# Nanobody substitutions modelled against a DUF4828 domain-containing protein

Target, a DUF4828 domain-containing protein from Liquorilactobacillus: MNISNRYIGKWNFKDDINGRVHILQITKTLNILIDNRELPGKIVHLDEKELLFLDTYGYHLRVDVSEDRPISLFDEADNQVYPVTRCENLGKTEVTKGK

Starting nanobody, the first working design: EVQLVESGGGLVQPGGSLRLSCAASGRISSNATMGWYRQAPGKGRELVAGIILIVGNTGYADSVKGRFTISRDNAKNTLYLQMNSLRPEDTAVYYCAFRPAVNISANPEAYDYWGQGTLVTVSS

Folding the sequences together gives this model.
């Protein structure tokens, strides 16, 4: 029963203002990267419904799950909720960025 | 409110094996991570291996992968480090560490509780 498996991987989310795609990655050791940069902090809660991360400045990130899949990222520092979708290796991000 | 006591260190020849133990007591939450760090003379502490208690996920330093195995006995609140194929560069004081966080950190400042250490010497 490894509840972390639903979180491990890479997910896309978009900045609505700029339209840029960002990548949320959660590793097997449960560390968090955004756009390949590891966020310093700690996961303070993990269950089948949410992962709660506390950064070193005291702000939270929360990954919410529905039907065993991440559906949104709440960023307390931005006070924003971002829908997330699983990344593909040749994802739409490369098509939109390059050309 | 967490106490950690290491044991099992000693003198061993290159190629030998040792098993370190860390007895944990106090308020041990499953929303936590335990690990082994080591410190060679004149060097900083480095992560050797870690385990996330609630899910069992592990991580290892590249220098020990395939030689060392972290494990725990939940019934006895004991963390183990099985060290095989020991080399002189494994000589260090080995520390058990605990943090109330679910991710394994390579930064020793992320850990709140430490044991006293147990010395491992690998020498002919």
């Amino acid at each position: 029963m490894n509840i972390s498996n639903r979180y491990i991987g890479k997910w896309n989310f978009k900045d609505d203002i700029n339209g840029r795609v960002h990548i949320l990655q959660i590793t097997k050791t449960l560390n968090i990267l955004i756009d390949n940069r590891e966020l310093p902090g700690k996961i303070v809660h993990l269950d089948e419904k949410e992962l709660l991360f506390l950064d070193t400045y005291g702000y939270h990130l929360r990954v919410d799950v529905s039907e065993d899949r991440p559906i949104s990222l709440f960023d307390e520092a931005d006070n924003q909720v971002y829908p997330v979708t699983r990344c593909e290796n040749l994802g739409k991000t490369e098509v939109t960025k390059g050309k | 409110e967490v106490q950690l006591v290491e044991s099992g260190g000693g003198l061993v020849q290159p190629g030998g094996s040792l098993r370190l133990s860390c007895a944990a007591s106090g308020r041990i939450s499953s929303n936590a991570t335990m690990g082994w760090y080591r410190q060679a003379p004149g060097k900083g502490r480095e992560l050797v291996a870690g385990i996330i208690l609630i899910v069992g996920n592990t991580g290892y330093a590249d220098s020990v992968k395939g030689r060392f195995t972290i494990s725990r006995d939940n019934a006895k609140n004991t963390l183990y480090l099985q060290m095989n194929s020991l080399r002189p560069e494994d000589t260090a004081v080995y520390y058990c560490a605990f943090r109330p966080a679910v991710n394994i950190s390579a930064n020793p400042e992320a850990y709140d509780y430490w044991g006293q250490g147990t010395l491992v010497t690998v020498s002919s």

Every structure and every binding outcome below is a computed prediction from modelled complexes of the two proteins, not a measurement.

1. Q: A101 sits in CDR3 of the binder. Does A101->G disrupt the binder's association with the target?
A: Yes, association is predicted to be disrupted, to a plain but not extreme degree. A101 packs against the target's K42. G101 has no side chain to pack, and only grazes K42 and I43. The lost methyl group probably accounts for some of the drop. The working design keeps A101.

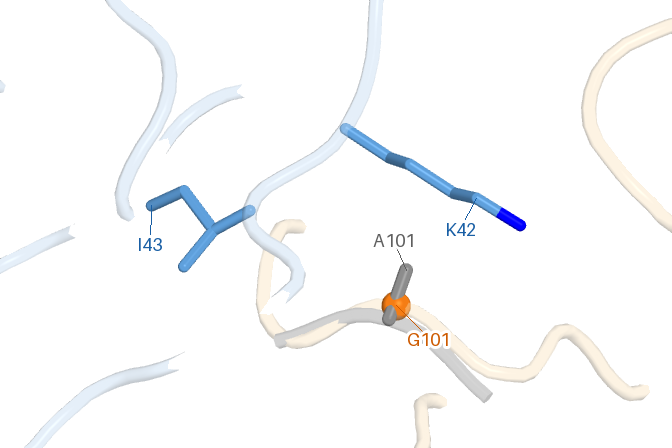
A101->G in close-up, with the old side chain gray, the new one orange and the target's K42 and I43 blue. Each close-up shows one of several predicted models, with close polar atoms joined by dashes; the text counts only contacts that most of the models share.

2. Q: N103 is also in CDR3. How would N103->I change the binder's engagement with the target?
A: It is predicted to weaken engagement severely. N103 packs on the target's L30, K42 and I43, and its side chain hydrogen-bonds to N31 and to the backbone of G41 and I43. The model cannot place I103 reliably, so its contacts are unknown. Still, an isoleucine side chain cannot form hydrogen bonds, which likely matters here. N103 stays.

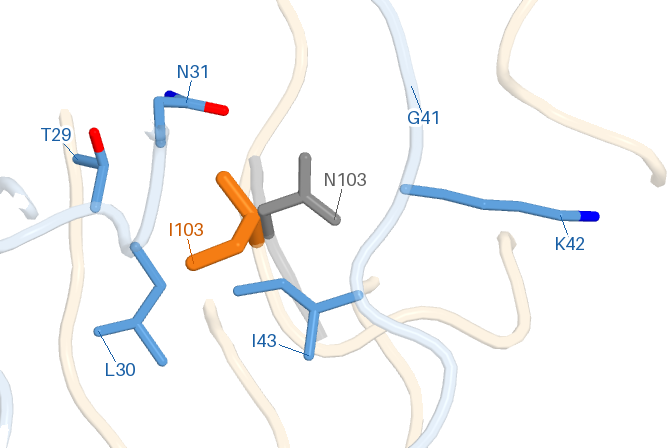
N103->I laid onto the earlier design's pose, with the target's T29, L30, N31, G41, K42 and I43.

3. Q: Two substitutions arrive together, A32->G in CDR1 and I54->L in CDR2. Determine whether the A32->G + I54->L mutant retains, exceeds or falls short of the predicted binding of the working design.
A: It is predicted to exceed it, by a plain margin. Position 32 has no steady target contact before or after. At position 54, isoleucine only grazes the target's L46, while leucine packs on it. That greasy contact may help, but the pair was tried only together, so neither substitution can claim the gain. Both G32 and L54 join the working design.

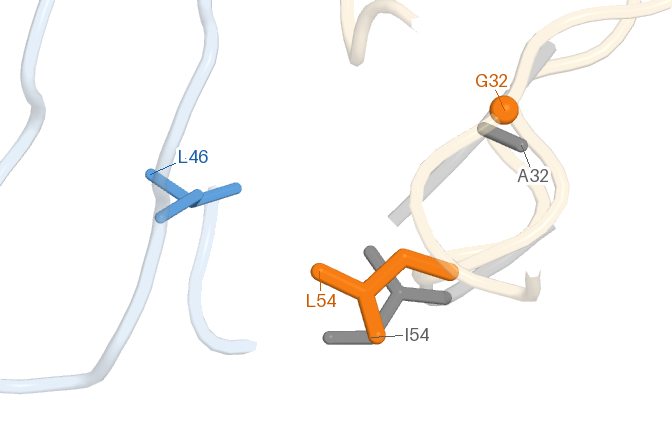
I54->L and A32->G in close-up, with the target's L46.

4. Q: P100 lies in CDR3, without a steady target contact. Does P100->D disrupt the binder's association with the target?
A: No, association is predicted to be promoted, again by a plain margin. D100 comes just close enough to graze the target's K42. Opposite charges on aspartate and lysine may contribute, though so slight a contact leaves much of the gain unexplained. D100 is carried forward.

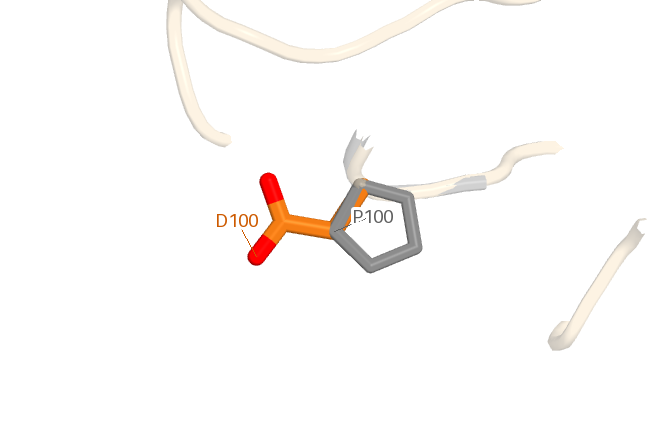
P100->D in close-up, where no target residue is close enough to be drawn.

5. Q: N57 is a CDR2 residue. How would N57->A change the binder's engagement with the target?
A: It is predicted to weaken engagement severely. The N57 side chain hydrogen-bonds to the target's N2 and S4 and to the backbone of K28. A57 merely grazes K28. Alanine's side chain cannot hydrogen-bond, so losing that polar network is the likely reason. The working design keeps N57.

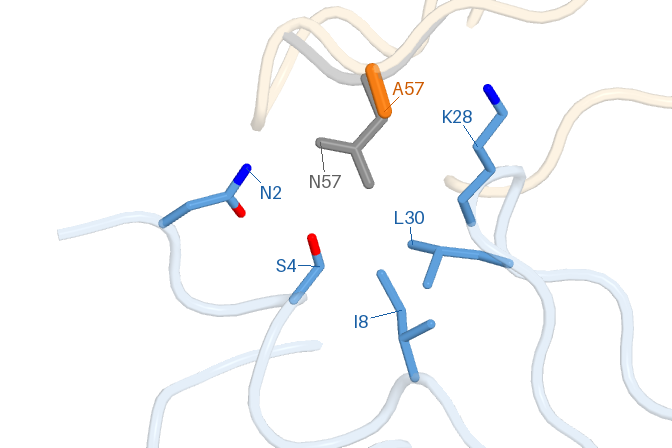
N57->A in close-up, with the target's N2, S4, I8, K28 and L30.

6. Q: Position 101 returns with a larger side chain. Determine whether the A101->H mutant retains, exceeds or falls short of the predicted binding of the working design.
A: It is predicted to fall far short. H101 still packs on the target's K42 and even adds a hydrogen bond to it. Elsewhere, though, L54 no longer packs on L46, V55 no longer packs on I3, and V102 loses its backbone-to-backbone hydrogen bond with I43. Histidine's extra bulk may be what upsets these neighbors. A101 stays.

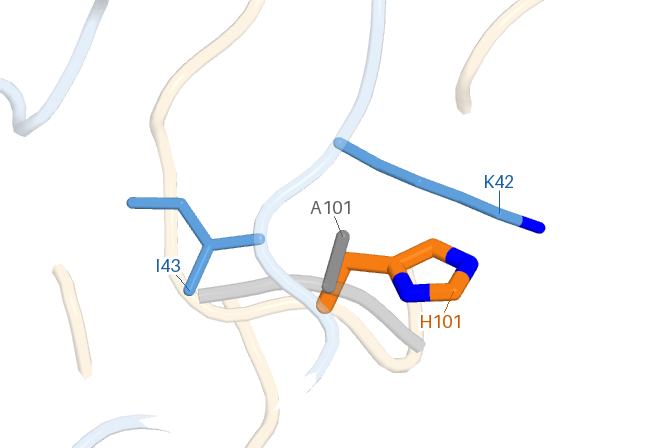
A101->H in close-up, with the target's K42 and I43.

7. Q: What if the side chain at position 103 is aromatic? Does N103->Y disrupt the binder's association with the target?
A: Yes, association is predicted to be severely disrupted. N103 combines packing on the target's L30, K42 and I43 with hydrogen bonds to N31 and to the backbone of G41 and I43. Y103 has no dependable modelled position, so what replaces those contacts cannot be read. Tyrosine is much larger than asparagine, and may not fit in its place. N103 stays.

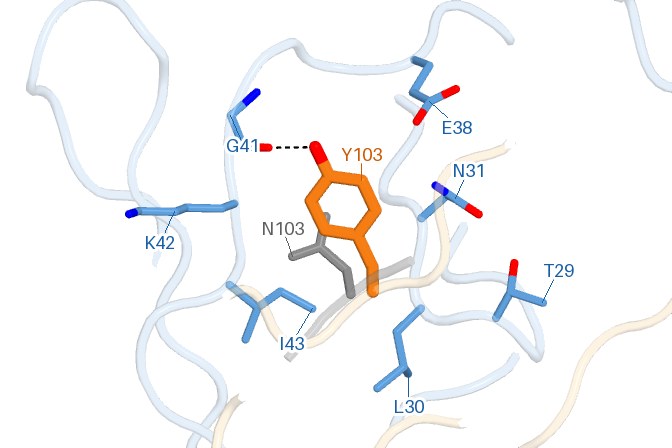
N103->Y in close-up, with the target's T29, L30, N31, E38, G41, K42 and I43.

8. Q: The next mutant changes CDR2 and CDR3 at once. How would L54->E + N103->A change the binder's engagement with the target?
A: The pair is predicted to weaken engagement severely. In the working design L54 packs on the target's L46, and N103 holds its mixed set of packing and hydrogen bonds. Neither E54 nor A103 is placed with confidence. A charged side chain suits a greasy neighbor poorly, and alanine's cannot hydrogen-bond, so either change could plausibly hurt; their shares cannot be separated. Neither is kept.

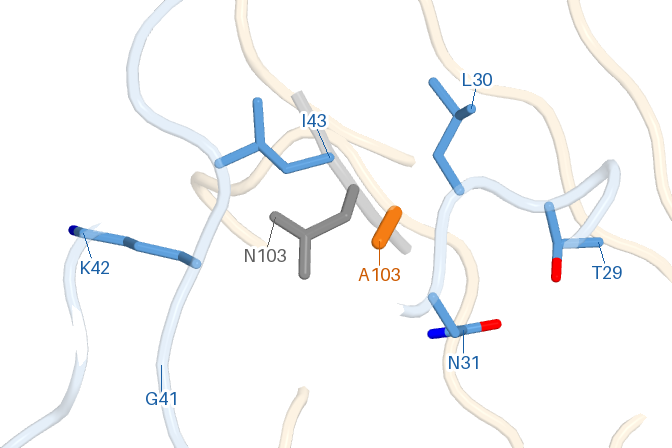
N103->A, from the mutant that also carries L54->E, with the target's T29, L30, N31, G41, K42 and I43.

9. Q: T58 is in CDR2 and V102 in CDR3. Determine whether the T58->S + V102->P mutant retains, exceeds or falls short of the predicted binding of the working design.
A: It is predicted to fall short, by a plain margin. S58 touches the target as lightly as T58 did, now grazing K28 as well as T29. P102 still packs on I43 and L46 but loses the backbone-to-backbone hydrogen bond with I43, and proline's backbone is poorly suited to such bonding. N57 gains packing on K28, while L54 loses its packing on L46. The lost backbone bond is a likely factor, though the pair leaves blame unassigned. T58 and V102 stay.

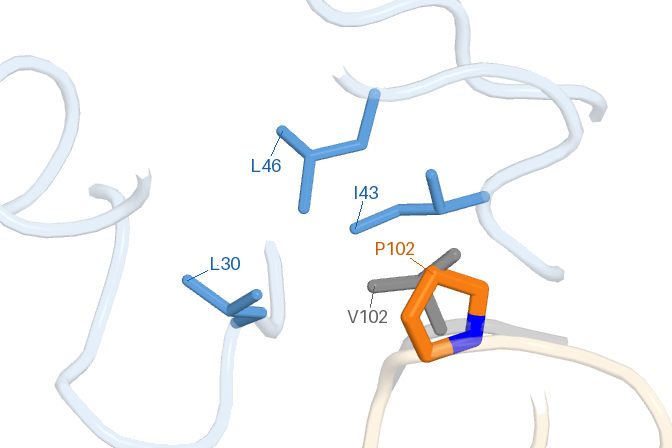
V102->P, from the mutant that also carries T58->S, with the target's L30, I43 and L46.

10. Q: R99 sits near the start of CDR3. Does R99->P disrupt the binder's association with the target?
A: Yes, association is predicted to be severely disrupted. R99 only grazes the target's G41 and K42, and P99 cannot be placed with confidence. Such light contacts do not explain so large a loss. Proline's rigidity may disturb the loop, but the contacts do not show this. R99 stays.

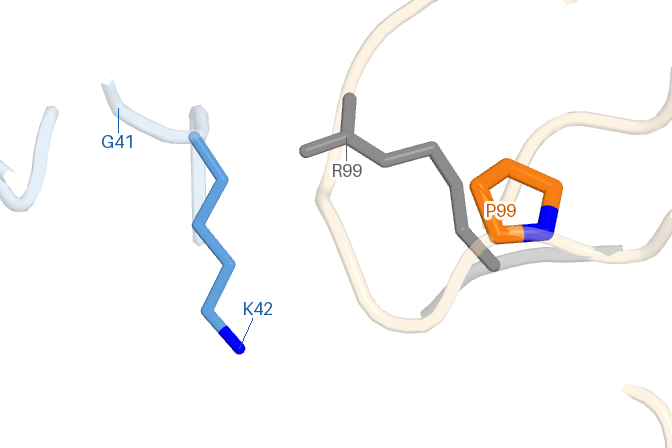
R99->P laid onto the earlier design's pose, with the target's G41 and K42.

11. Q: V55 belongs to CDR2. How would V55->P change the binder's engagement with the target?
A: It is predicted to weaken engagement severely. V55 packs on the target's I3 and S4, and its backbone hydrogen-bonds to N2. P55 instead packs on M1 and I3 and forms a backbone-to-backbone hydrogen bond with M1. L54 also loses its packing on L46. The loop seems to have shifted along the target, perhaps because proline is rigid, and the new contacts do not compensate. V55 stays.

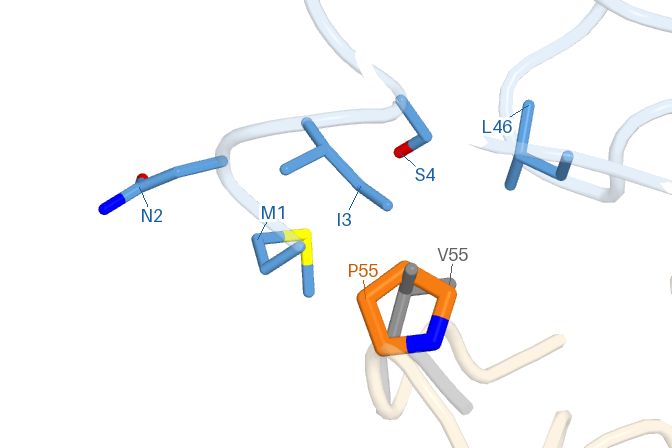
V55->P in close-up, with the target's M1, N2, I3, S4 and L46.

12. Q: Position 101 comes up again, now with a modestly larger greasy side chain. Determine whether the A101->V mutant retains, exceeds or falls short of the predicted binding of the working design.
A: It is predicted to fall far short. Yet V101 packs on the target's K42 just as A101 does, so the listed contacts do not explain the loss. Valine's added bulk is a possible cause. A101 stays.

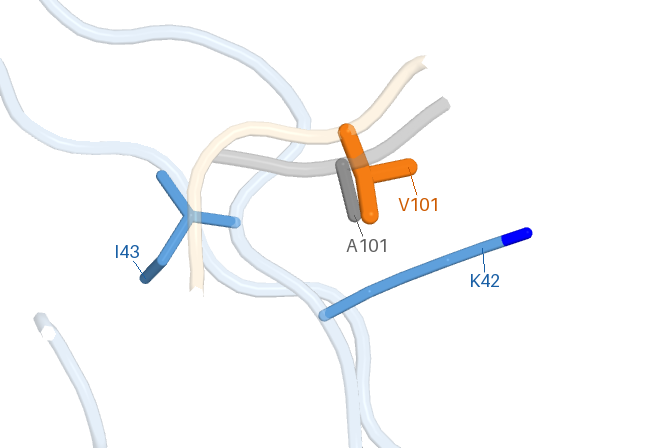
A101->V in close-up, with the target's K42 and I43.

13. Q: Leucine is close to asparagine in size but has no polar group. Does N103->L disrupt the binder's association with the target?
A: Yes, association is predicted to be severely disrupted. L103 has no reliable modelled placement, so its contacts remain unknown. What is certain is that a leucine side chain cannot replace N103's hydrogen bonds to the target's N31 and to the backbone of G41 and I43, a likely reason for the loss. N103 stays.

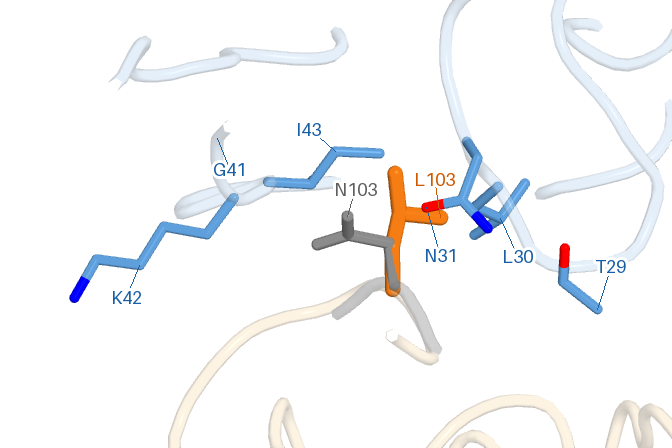
N103->L laid onto the earlier design's pose, with the target's T29, L30, N31, G41, K42 and I43.

14. Q: V102 pairs with the target through its backbone and packs through its side chain. How would V102->I change the binder's engagement with the target?
A: It is predicted to strengthen engagement, by a plain margin. I102 keeps the backbone-to-backbone hydrogen bond with I43 and the packing on I43 and L46, then adds packing on H45. The slightly larger greasy side chain probably helps by covering more of the target. I102 joins the working design.

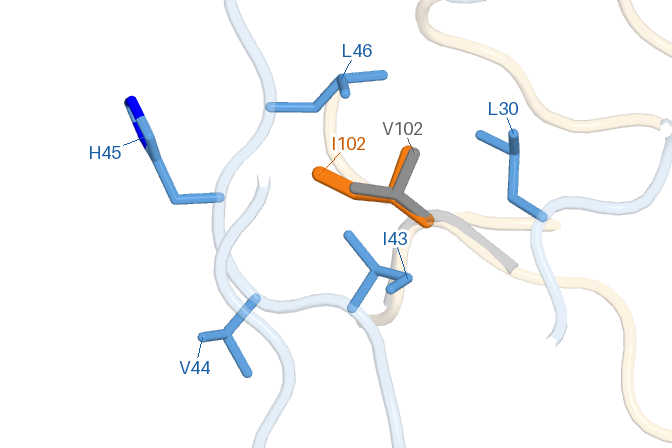
V102->I in close-up, with the target's L30, I43, V44, H45 and L46.

15. Q: T58 lies at the edge of the CDR2 contacts. Determine whether the T58->K mutant retains, exceeds or falls short of the predicted binding of the working design.
A: It is predicted to retain it, with about the same result. T58 grazes the target's K28 and T29, and K58 grazes only T29. With so little contact on either side, a small effect is unsurprising. The substitution is not carried forward, so T58 stays.

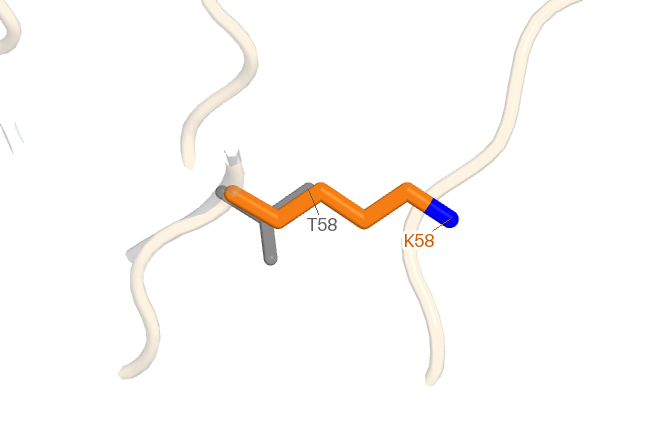
T58->K in close-up, where no target residue is close enough to be drawn.

16. Q: Histidine can both pack and hydrogen-bond. Does N103->H disrupt the binder's association with the target?
A: Yes, association is predicted to be severely disrupted. H103 still packs on the target's L30 and K42 and hydrogen-bonds to the backbone of I43. It loses the hydrogen bonds to N31 and to the backbone of G41, along with the packing on I43. Keeping part of asparagine's network is apparently not enough. N103 stays.

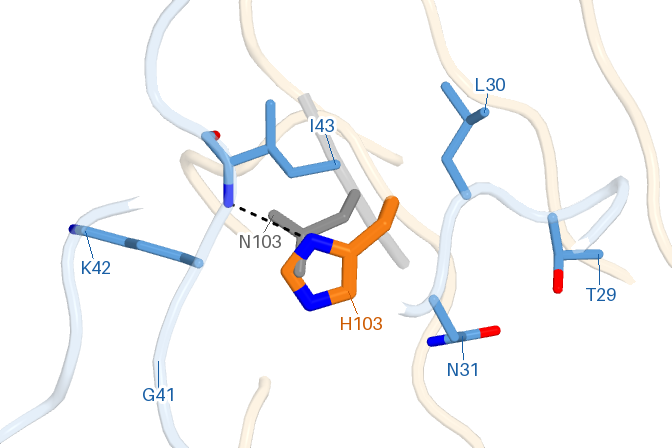
N103->H in close-up, with the target's T29, L30, N31, G41, K42 and I43.

17. Q: Glutamine brings a longer, polar side chain to position 55. How would V55->Q change the binder's engagement with the target?
A: It is predicted to weaken engagement severely. Q55 gains side-chain hydrogen bonds to the backbone of the target's I3 and S4 and still packs on I3. But the backbone hydrogen bond to N2 and the packing on S4 disappear, and N57 loses its own hydrogen bond to N2. The polar gains seem not to repay those losses. V55 stays.

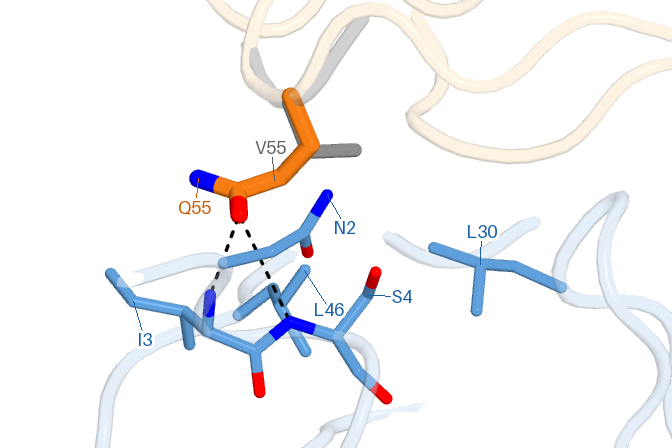
V55->Q in close-up, with the target's N2, I3, S4, L30 and L46.

The last working design is the overall best, predicted to bind far better than the starting nanobody. It carries A32->G, I54->L, P100->D and V102->I: EVQLVESGGGLVQPGGSLRLSCAASGRISSNGTMGWYRQAPGKGRELVAGIILLVGNTGYADSVKGRFTISRDNAKNTLYLQMNSLRPEDTAVYYCAFRDAINISANPEAYDYWGQGTLVTVSS

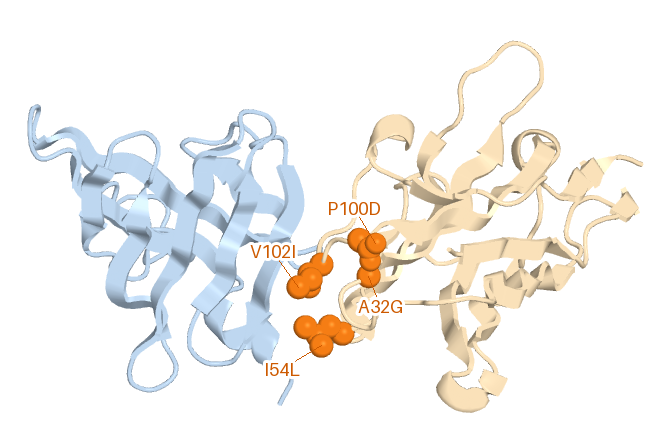
The whole final complex, target pale blue and binder pale orange, with the side chains that differ from the start as orange spheres.

What this target wants from a binder

The predictions favor a CDR3 that lies along the target's G41 to L46 and reaches T29 to N31, with CDR2 covering N2 to S4, K28 to L30 and L46.

Position 103 is the most demanding: asparagine both packs and hydrogen-bonds there, and isoleucine, leucine, tyrosine and histidine all fare far worse, as does alanine when paired with L54->E. Position 57 also favors asparagine for its hydrogen bonds, though only alanine was tried against it.

Position 101 favors alanine exactly. Glycine is worse, and the larger valine and histidine are worse still. Position 102 favors a greasy side chain with its backbone bond to I43 intact, isoleucine ahead of valine. Proline there did poorly, but alongside T58->S.

In CDR2, position 55 favors valine over proline or glutamine. Leucine at 54 offers packing on L46, but its benefit was never separated from that of G32. Position 58 appears tolerant, since lysine changes little.

Aspartate is favored over proline at position 100, while proline at 99 is best avoided. I52 and I104 also touch the target but were never varied, so their needs remain open. More broadly, a new contact is no guarantee of a better prediction: H101 and Q55 both gain hydrogen bonds while contacts elsewhere are lost.